An antibody Fv against the helicase ATP-binding domain of PriA

The starting design was an antibody Fv that sat on a largely helical face of the helicase ATP-binding domain of PriA, the replication restart protein of Bacillus subtilis. All the structures and outcomes described here came from computation, and none from experiment.

Target: TLDSDEHKVFLLHGVTGSGKTEIYLQSIEKVLAKGKEAIVLVPEISLTPQMVNRFKGRFGSQVAVMHSGLSTGEKYDEWRKIHRKEVRLVVGARSAIFAPFENLGMIIIDEEHESSYKQEEMPRYHAKEVAIKRAEHHSCPVVLGSATPTLESYARAQKGVYELLSL

Starting design: VH: QVQLQQSGTELKKPGASVKISCKATGYFFKSSFMEWIKQRPGHGLEWIGEILVVFSLTNYNENFKGKATFTANTSSNTVYMQLSSLTSEDSAVYYCARFSGSEGLGYWGQGTLVTVSA VL: DIVMTQSQKFMSTSVGDRVSVTCKASQNVNNYLAWYQEKPGQSPKTLIYSATNRASGVPDRFTGSASGTDFTLTITNVQSEDLAEYFCQQHYGRQSTFGGGTKLEIK

This is the structural model for those sequences.
Amino acid sequence: TLDSDEHKVFLLHGVTGSGKTEIYLQSIEKVLAKGKEAIVLVPEISLTPQMVNRFKGRFGSQVAVMHSGLSTGEKYDEWRKIHRKEVRLVVGARSAIFAPFENLGMIIIDEEHESSYKQEEMPRYHAKEVAIKRAEHHSCPVVLGSATPTLESYARAQKGVYELLSL
Amino acid sequence: QVQLQQSGTELKKPGASVKISCKATGYFFKSSFMEWIKQRPGHGLEWIGEILVVFSLTNYNENFKGKATFTANTSSNTVYMQLSSLTSEDSAVYYCARFSGSEGLGYWGQGTLVTVSA
Amino acid sequence: DIVMTQSQKFMSTSVGDRVSVTCKASQNVNNYLAWYQEKPGQSPKTLIYSATNRASGVPDRFTGSASGTDFTLTITNVQSEDLAEYFCQQHYGRQSTFGGGTKLEIK
């Protein structure tokens, strides 16, 4: 269901340790096999070396990682890799939602409930809202993962606006 | 349907500054590398530099450091280039362009003529 | 800086001919090279990106090729509207650079 060429928003509800990350990895494998690209957002505090190594171990040199610890030159170079089509997957914090992929096939937001996805300083934005807009443009799915979905997201799933997937 | 609309012709005196705007329409502005190019007759095209809008990161040609400054206003989808301490060598047409890995500089503004004379 | 050299500043041809515009890079640019066409009174337009790929809407008579650091834009069946200046540009280095340009004239 997650390999559709349709714009749909899925709410993946599962507790920590329920296998959400493996579902992300398998879904990304299918997207990359189609020759498309993917964005994975993870809160900065959750973007640990262990998390990074899971993605790099699975996808090798196809992954760009964007986090606050990168120097300005490193951020520039990682963004150029995306631009040059040297990588097809970005894993990063909030601003990675703007990665310049031209053939985007999936956007995943882990811990969608996290307040850090909203930029409070000008210019303000919310990564989830940008993700939905980008996915509409590229006709691709958005996966919102959480053990504790926001009340708004859960209500939208109950109304059928988002498709709920429980683990 | 990306379009880049630049501000109009500028006539300036030596020593002044000028600020050229480039307004983008269409697909996601923040994801863009927006580039600036100088064209003088007989000198071809000269890359001035670029701004990566999402991080407000600028990368200037060494020959233009201290001369050119790039900024962006994401709420209006506009990038700006300011040229300081103008001399006759700054008289040129200036283009903004949007870089795309699948099209190179596939979208160019219409150009802004800057003339510097006493 | 990576120097891009277009050794022919001017070239003359006739409608229906085949012409090749060359560009040499001073070092390997890993095919991060584009070709642009600039007609009088118009902004430049992308013809070729990634050394060999035609941009959207560009006629198939325009072909890009690469051998090491030597890059070629070939125009077959030249048309009168191909009267223009042609530029190469590398995007490999952090400092992007253009070739000096080649003006194509129709006899």

H: and L: mark the antibody's heavy and light chains, target residues have no prefix, and numbering is sequential along each chain. The second heavy loop lay against Tyr76 and Trp79, the first reached Phe98 and Arg134, and the third met His83 and Glu102. The light chain faced Asp77, Arg80 and Arg84. Each variant was compared with the template, the best design up to then.

We began with H: serine 31 to aspartate. The serine hydrogen-bonded to the backbone of Phe98 and rested on Pro100. Taken on its own, the mutation appeared to disfavor predicted binding. No reliable pose emerged, though a short, charged side chain may sit poorly beside these nonpolar residues.

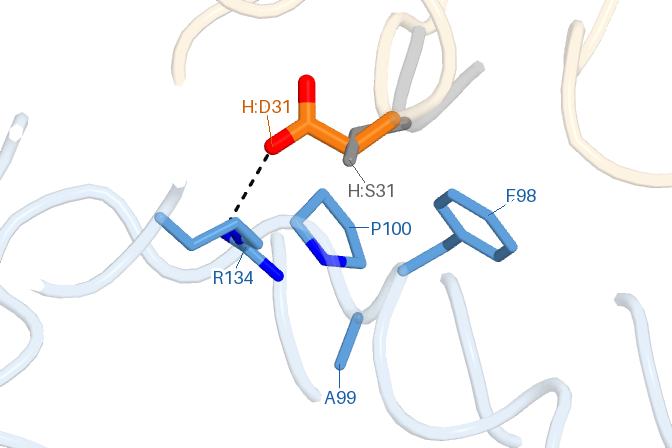
H: serine 31 to aspartate near Phe98 and Pro100, with the old side chain gray, the new one orange and the target blue. The close-ups each come from a single predicted structure, whose polar contacts are dashed; the description keeps to bonds found in a majority of the models.

H: serine 31 to phenylalanine replaced the same hydrogen-bonding residue with an aromatic one. It left the modelled hold much looser than the template's. The pose was again uncertain; perhaps the ring was too bulky.

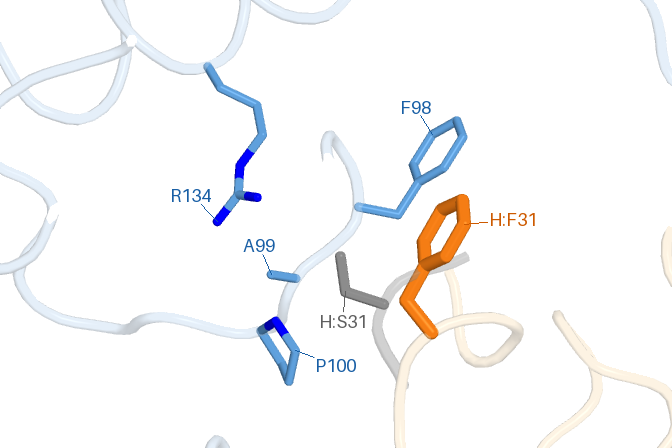
H: serine 31 to phenylalanine, beside Phe98, Pro100 and Arg134.

Next came H: serine 31 to proline, still at the contact with Phe98 and Pro100. The predicted interaction lost a great deal of strength, with no dependable pose. Proline restricts the backbone and may have distorted the loop.

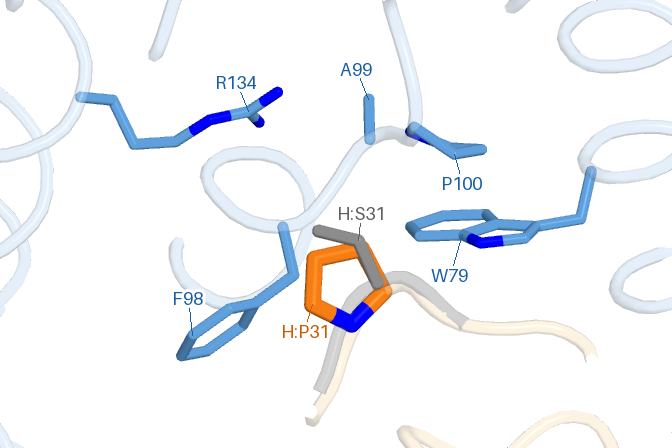
H: serine 31 to proline, with Trp79, Phe98 and Pro100.

One variant combined H: glutamate 50 to phenylalanine, H: valine 54 to glutamine and H: serine 100 to proline. The glutamate hydrogen-bonded to Tyr76, the valine lay on Trp79 and Phe98, and the serine bonded to Glu102. Together the mutations appeared to disfavor computed binding. The complex could not be placed confidently, and no single mutation could be blamed.

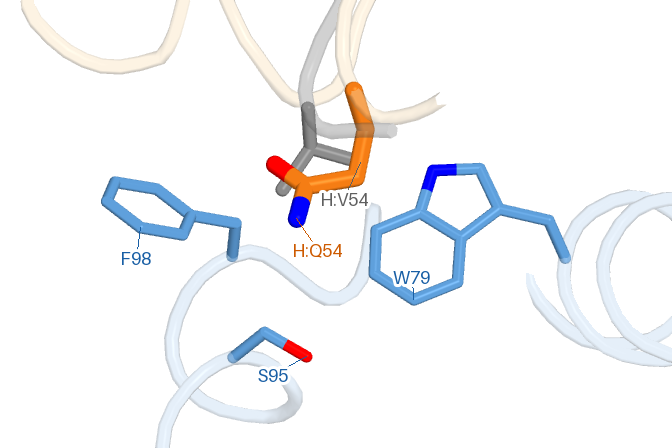
H: valine 54 to glutamine, near Trp79, Ser95 and Phe98.

H: serine 100 to asparagine changed the partner of Glu102 alone. It left the predicted hold tighter, and this variant became the template. The asparagine only grazed Glu102, while H:Leu57 gained contact with Tyr76. The local contacts did not explain the improvement.

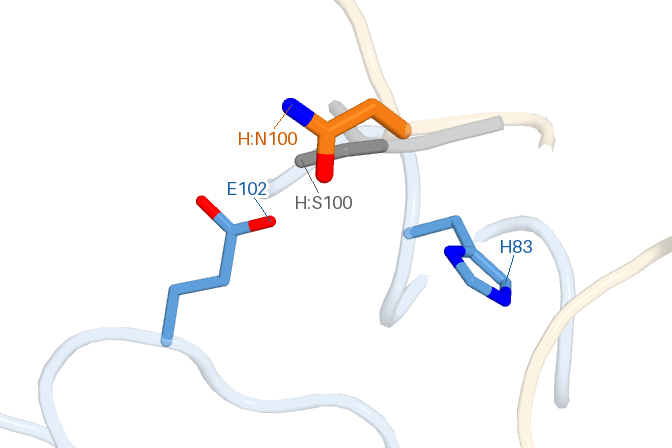
H: serine 100 to asparagine, with His83 and Glu102.

H: asparagine 59 to serine shortened a residue that hydrogen-bonded to Tyr76. The modelled interaction lost strength against the template. Serine touched Tyr76 without bonding, probably for lack of reach, and H:Phe99 lost contact with His83.

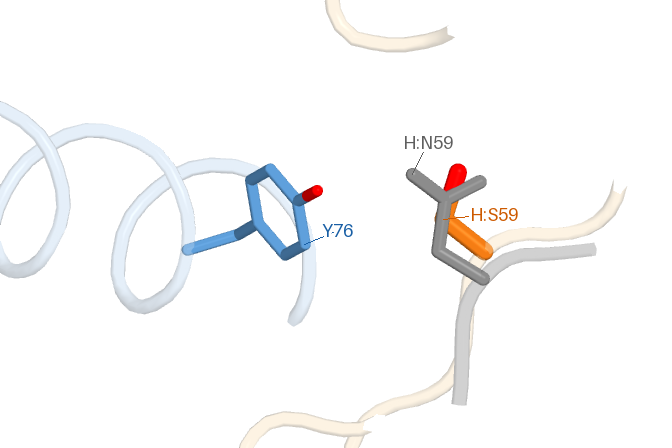
H: asparagine 59 to serine, beside Tyr76.

Then came H: tyrosine 27 to isoleucine, H: serine 31 to glutamate and H: leucine 57 to asparagine. The tyrosine lay on His137 and the leucine on Thr72 and Tyr76; the serine touched Phe98 and Pro100 and made backbone-mediated bonds with Trp79, His83 and Phe98. The set appeared to disfavor predicted binding. H:Glu31 formed a salt bridge with Arg134, and H:Asn57 bonded to the backbone of Thr72, but H:Ile27 made no stable contact and the bond to Phe98 vanished. Those losses may have outweighed the new polar contacts.

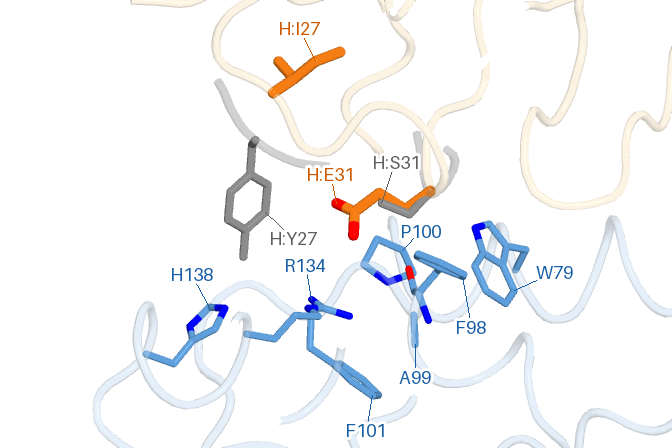
H: serine 31 to glutamate and H: tyrosine 27 to isoleucine, with Phe98, Pro100, Arg134 and His138.

H: lysine 30 to leucine altered a residue resting on Phe98. It left the computed hold about as it was, and the template stayed. Leucine also reached Pro123, a sensible nonpolar pairing that brought no clear benefit.

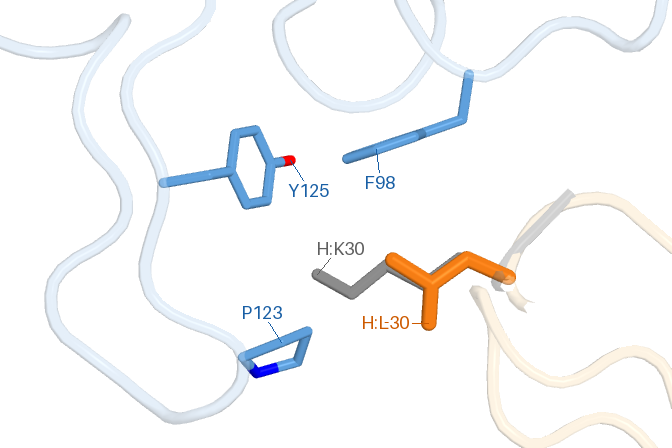
H: lysine 30 to leucine, with Phe98, Pro123 and Tyr125.

H: lysine 30 to leucine was then joined by H: leucine 52 to isoleucine and L: tyrosine 92 to glycine. The lysine touched Phe98, the leucine touched Trp79, and the tyrosine's backbone bonded to Arg80 and Arg84. The predicted interaction gained strength, and all three mutations entered the template. H:Leu30 again reached Pro123, H:Ile52 spanned Tyr76 and Trp79, and L:Gly92 kept only the Arg84 bond. Broader nonpolar packing may have helped.

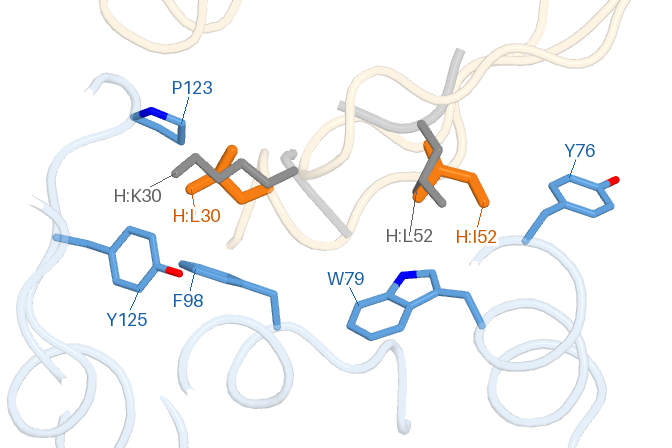
H: lysine 30 to leucine and H: leucine 52 to isoleucine, with Tyr76, Trp79, Phe98 and Pro123.

H: isoleucine 52 to leucine reversed just the mutation lying against Tyr76 and Trp79. On its own, it appeared to disfavor modelled binding. Leucine kept Trp79 but lost Tyr76, and the contacts of H:Ser31 shifted. Since the residues are isomers, isoleucine's earlier branching probably fitted these rings better.

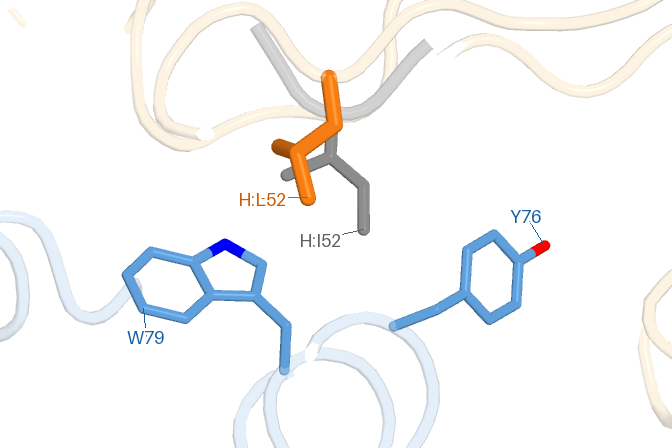
H: isoleucine 52 to leucine, beside Tyr76 and Trp79.

Another variant carried H: phenylalanine 28 to tryptophan, L: glycine 92 to tyrosine and L: arginine 94 to serine. The phenylalanine lay on Val130 and Arg134, the glycine's backbone bonded to Arg84, and the arginine touched Tyr76 and formed a salt bridge with Asp77. The mutations left the predicted hold far looser. H:Trp28 exchanged Val130 for Lys133, L:Tyr92 regained the Arg80 bond, and L:Ser94 only brushed Tyr76 and Arg80. The missing salt bridge was a plausible cause, though not an isolated one.

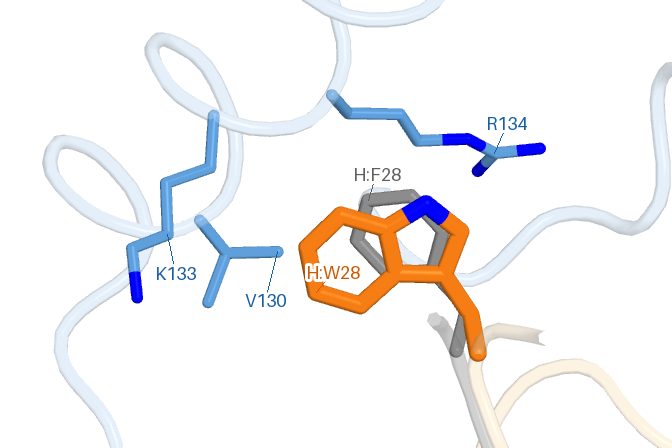
H: phenylalanine 28 to tryptophan, with Val130, Lys133 and Arg134.

H: serine 31 to methionine returned to the residue bonded to the backbone of Phe98. The computed interaction gained strength, and the template took up the mutation. Methionine gave up that bond to pack against Phe98 and Arg134, while H:Leu30 reached Tyr125. A flexible, uncharged chain could presumably settle where aspartate, phenylalanine and proline had not.

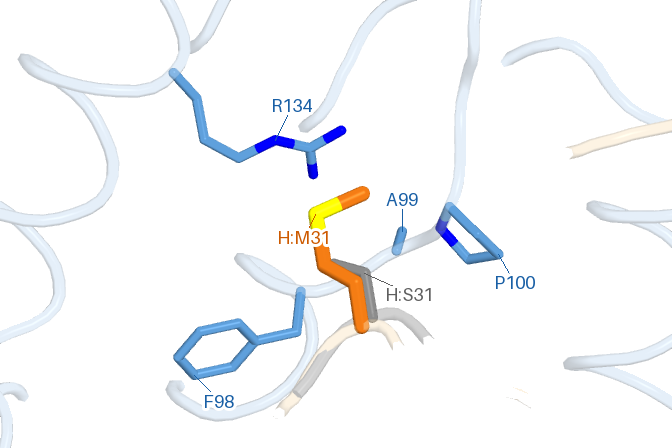
H: serine 31 to methionine, with Phe98, Pro100 and Arg134.

We then had H: asparagine 100 to serine, H: glycine 104 to tyrosine and L: glycine 93 to histidine. The asparagine grazed Glu102, the heavy-chain glycine had no stable contact, and the light-chain glycine bonded through its backbone to Arg80. Together they appeared to favor predicted binding and were carried forward. The new residues only skimmed Glu102, His83 and Arg80, respectively. Elsewhere, light-chain backbone bonds to Arg84 disappeared, but H:Glu50 formed a salt bridge with Arg80, H:Ile52 reached His83 and H:Val54 reached Ser95. The benefit may therefore have been indirect.

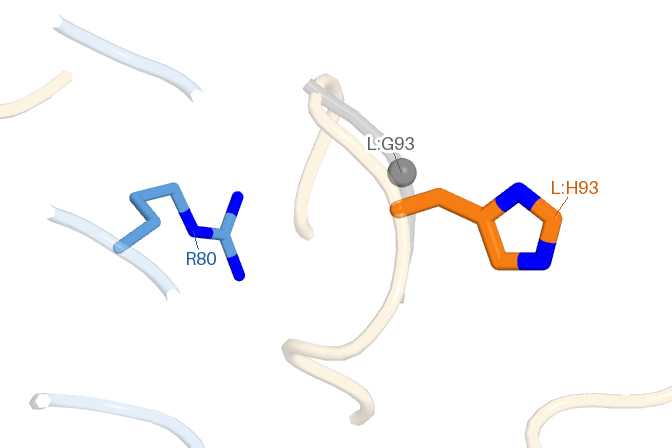
L: glycine 93 to histidine, beside Arg80.

H: tyrosine 27 to arginine came with H: leucine 30 to glycine and H: serine 100 to lysine. The tyrosine bonded to Arg134 and lay on His137, the leucine covered Phe98, Pro123 and Tyr125, and the serine grazed Glu102. The modelled hold became much looser, with no trustworthy pose. Positive charge near Arg134 and the loss of leucine's packing could both have contributed.

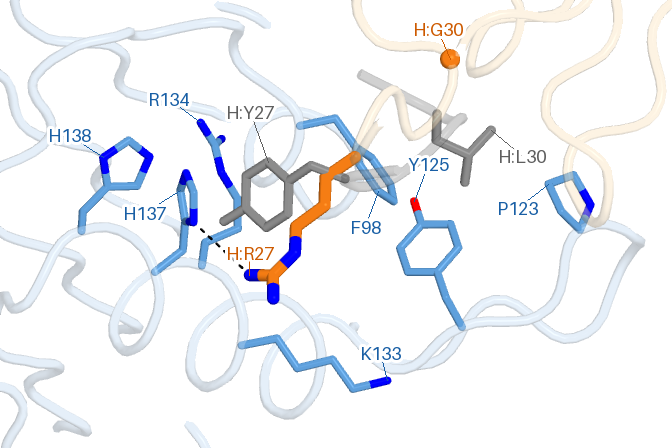
H: tyrosine 27 to arginine and H: leucine 30 to glycine, with Phe98, Pro123, Arg134 and His137.

The next variant had H: phenylalanine 33 to tyrosine, H: phenylalanine 55 to tyrosine and L: arginine 94 to histidine. H:Phe33 touched His83, H:Phe55 lay among Met66, Lys75, Trp79 and Ser95, and L:Arg94 met Tyr76 and Asp77. The predicted interaction lost strength. H:Tyr33 added Trp79 and a hydrogen bond to Arg80, but H:Tyr55 lost Ser95. The salt bridges to Asp77 and Arg80 both disappeared, which may have cost more than the new bond supplied.

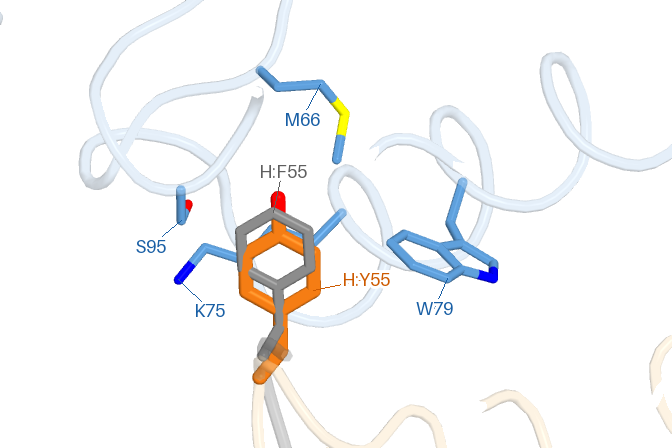
H: phenylalanine 55 to tyrosine, with Met66, Lys75, Trp79 and Ser95.

H: isoleucine 52 to arginine was combined with H: glycine 101 to phenylalanine and H: tyrosine 104 to phenylalanine. The isoleucine packed against Tyr76, Trp79 and His83; the glycine brushed Lys85 and Glu102, and the tyrosine brushed His83. The set appeared to disfavor computed binding strongly. The pose was unresolved, but a long, charged residue may not have fitted among those rings.

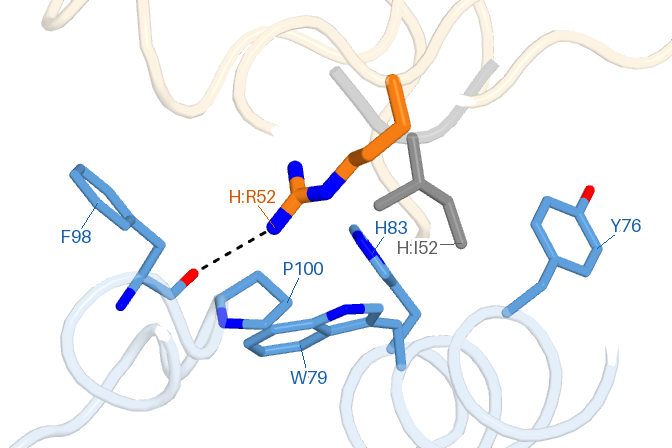
H: isoleucine 52 to arginine, with Tyr76, Trp79 and His83.

H: leucine 30 to threonine accompanied H: phenylalanine 55 to tyrosine and H: serine 102 to threonine. The leucine covered Phe98, Pro123 and Tyr125, the phenylalanine met Met66, Lys75, Trp79 and Ser95, and the serine hydrogen-bonded to Glu102. They left the predicted hold far looser. H:Thr30 kept only Phe98, H:Tyr55 bonded to Ser95 but lost Lys75, and H:Thr102 let go of Glu102. Several losses probably added up.

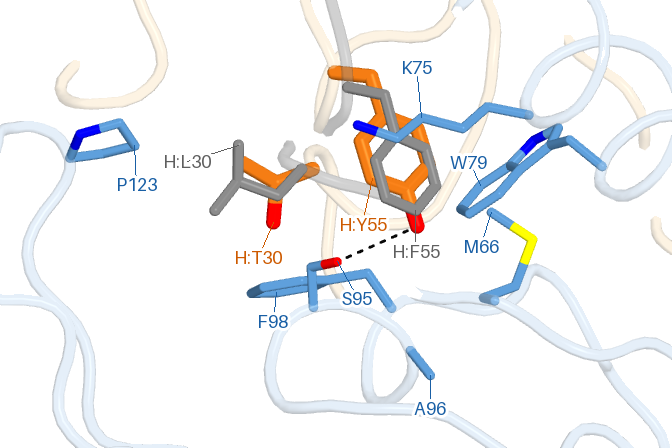
H: phenylalanine 55 to tyrosine and H: leucine 30 to threonine, with Met66, Trp79, Ser95, Phe98 and Pro123.

The best design overall was thus the template that gained H:Tyr104 and L:His93. It also carried H:Leu30, H:Met31, H:Ile52 and L:Gly92, with H:Ser100 restored. It was predicted to bind far better than the start, with a confidently modelled interface.

Final design: VH: QVQLQQSGTELKKPGASVKISCKATGYFFLMSFMEWIKQRPGHGLEWIGEIIVVFSLTNYNENFKGKATFTANTSSNTVYMQLSSLTSEDSAVYYCARFSGSEYLGYWGQGTLVTVSA VL: DIVMTQSQKFMSTSVGDRVSVTCKASQNVNNYLAWYQEKPGQSPKTLIYSATNRASGVPDRFTGSASGTDFTLTITNVQSEDLAEYFCQQHGHRQSTFGGGTKLEIK

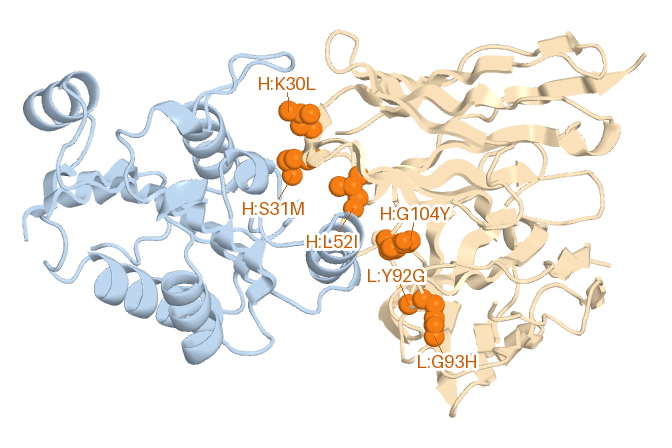
The whole final complex, with the target pale blue, the binder pale orange and side chains that differ from the start as orange spheres.

So what did this target want? The predictions favored nonpolar packing around Tyr76, Trp79, His83 and Phe98, with the clearest evidence for branched isoleucine at H:52 and flexible methionine at H:31. The best design extended that surface with aromatics at H:27, H:28, H:33 and H:55, valine at H:54 and leucine at H:30, although that leucine alone was neutral. Among polar contacts, the predictions favored H:Asn59 reaching Tyr76. Less certainly, since they were changed only in combinations, they favored keeping L:Arg94 against Asp77, H:Glu50 against Arg80 and H:Ser102 against Glu102.

The predictions argued against aspartate, phenylalanine or proline at H:31, leucine at H:52 and serine at H:59. More tentatively, they discouraged arginine at H:27 or H:52, small residues at H:30 and tyrosine at H:55. New hydrogen bonds did not rescue variants that gave up established packing or salt bridges.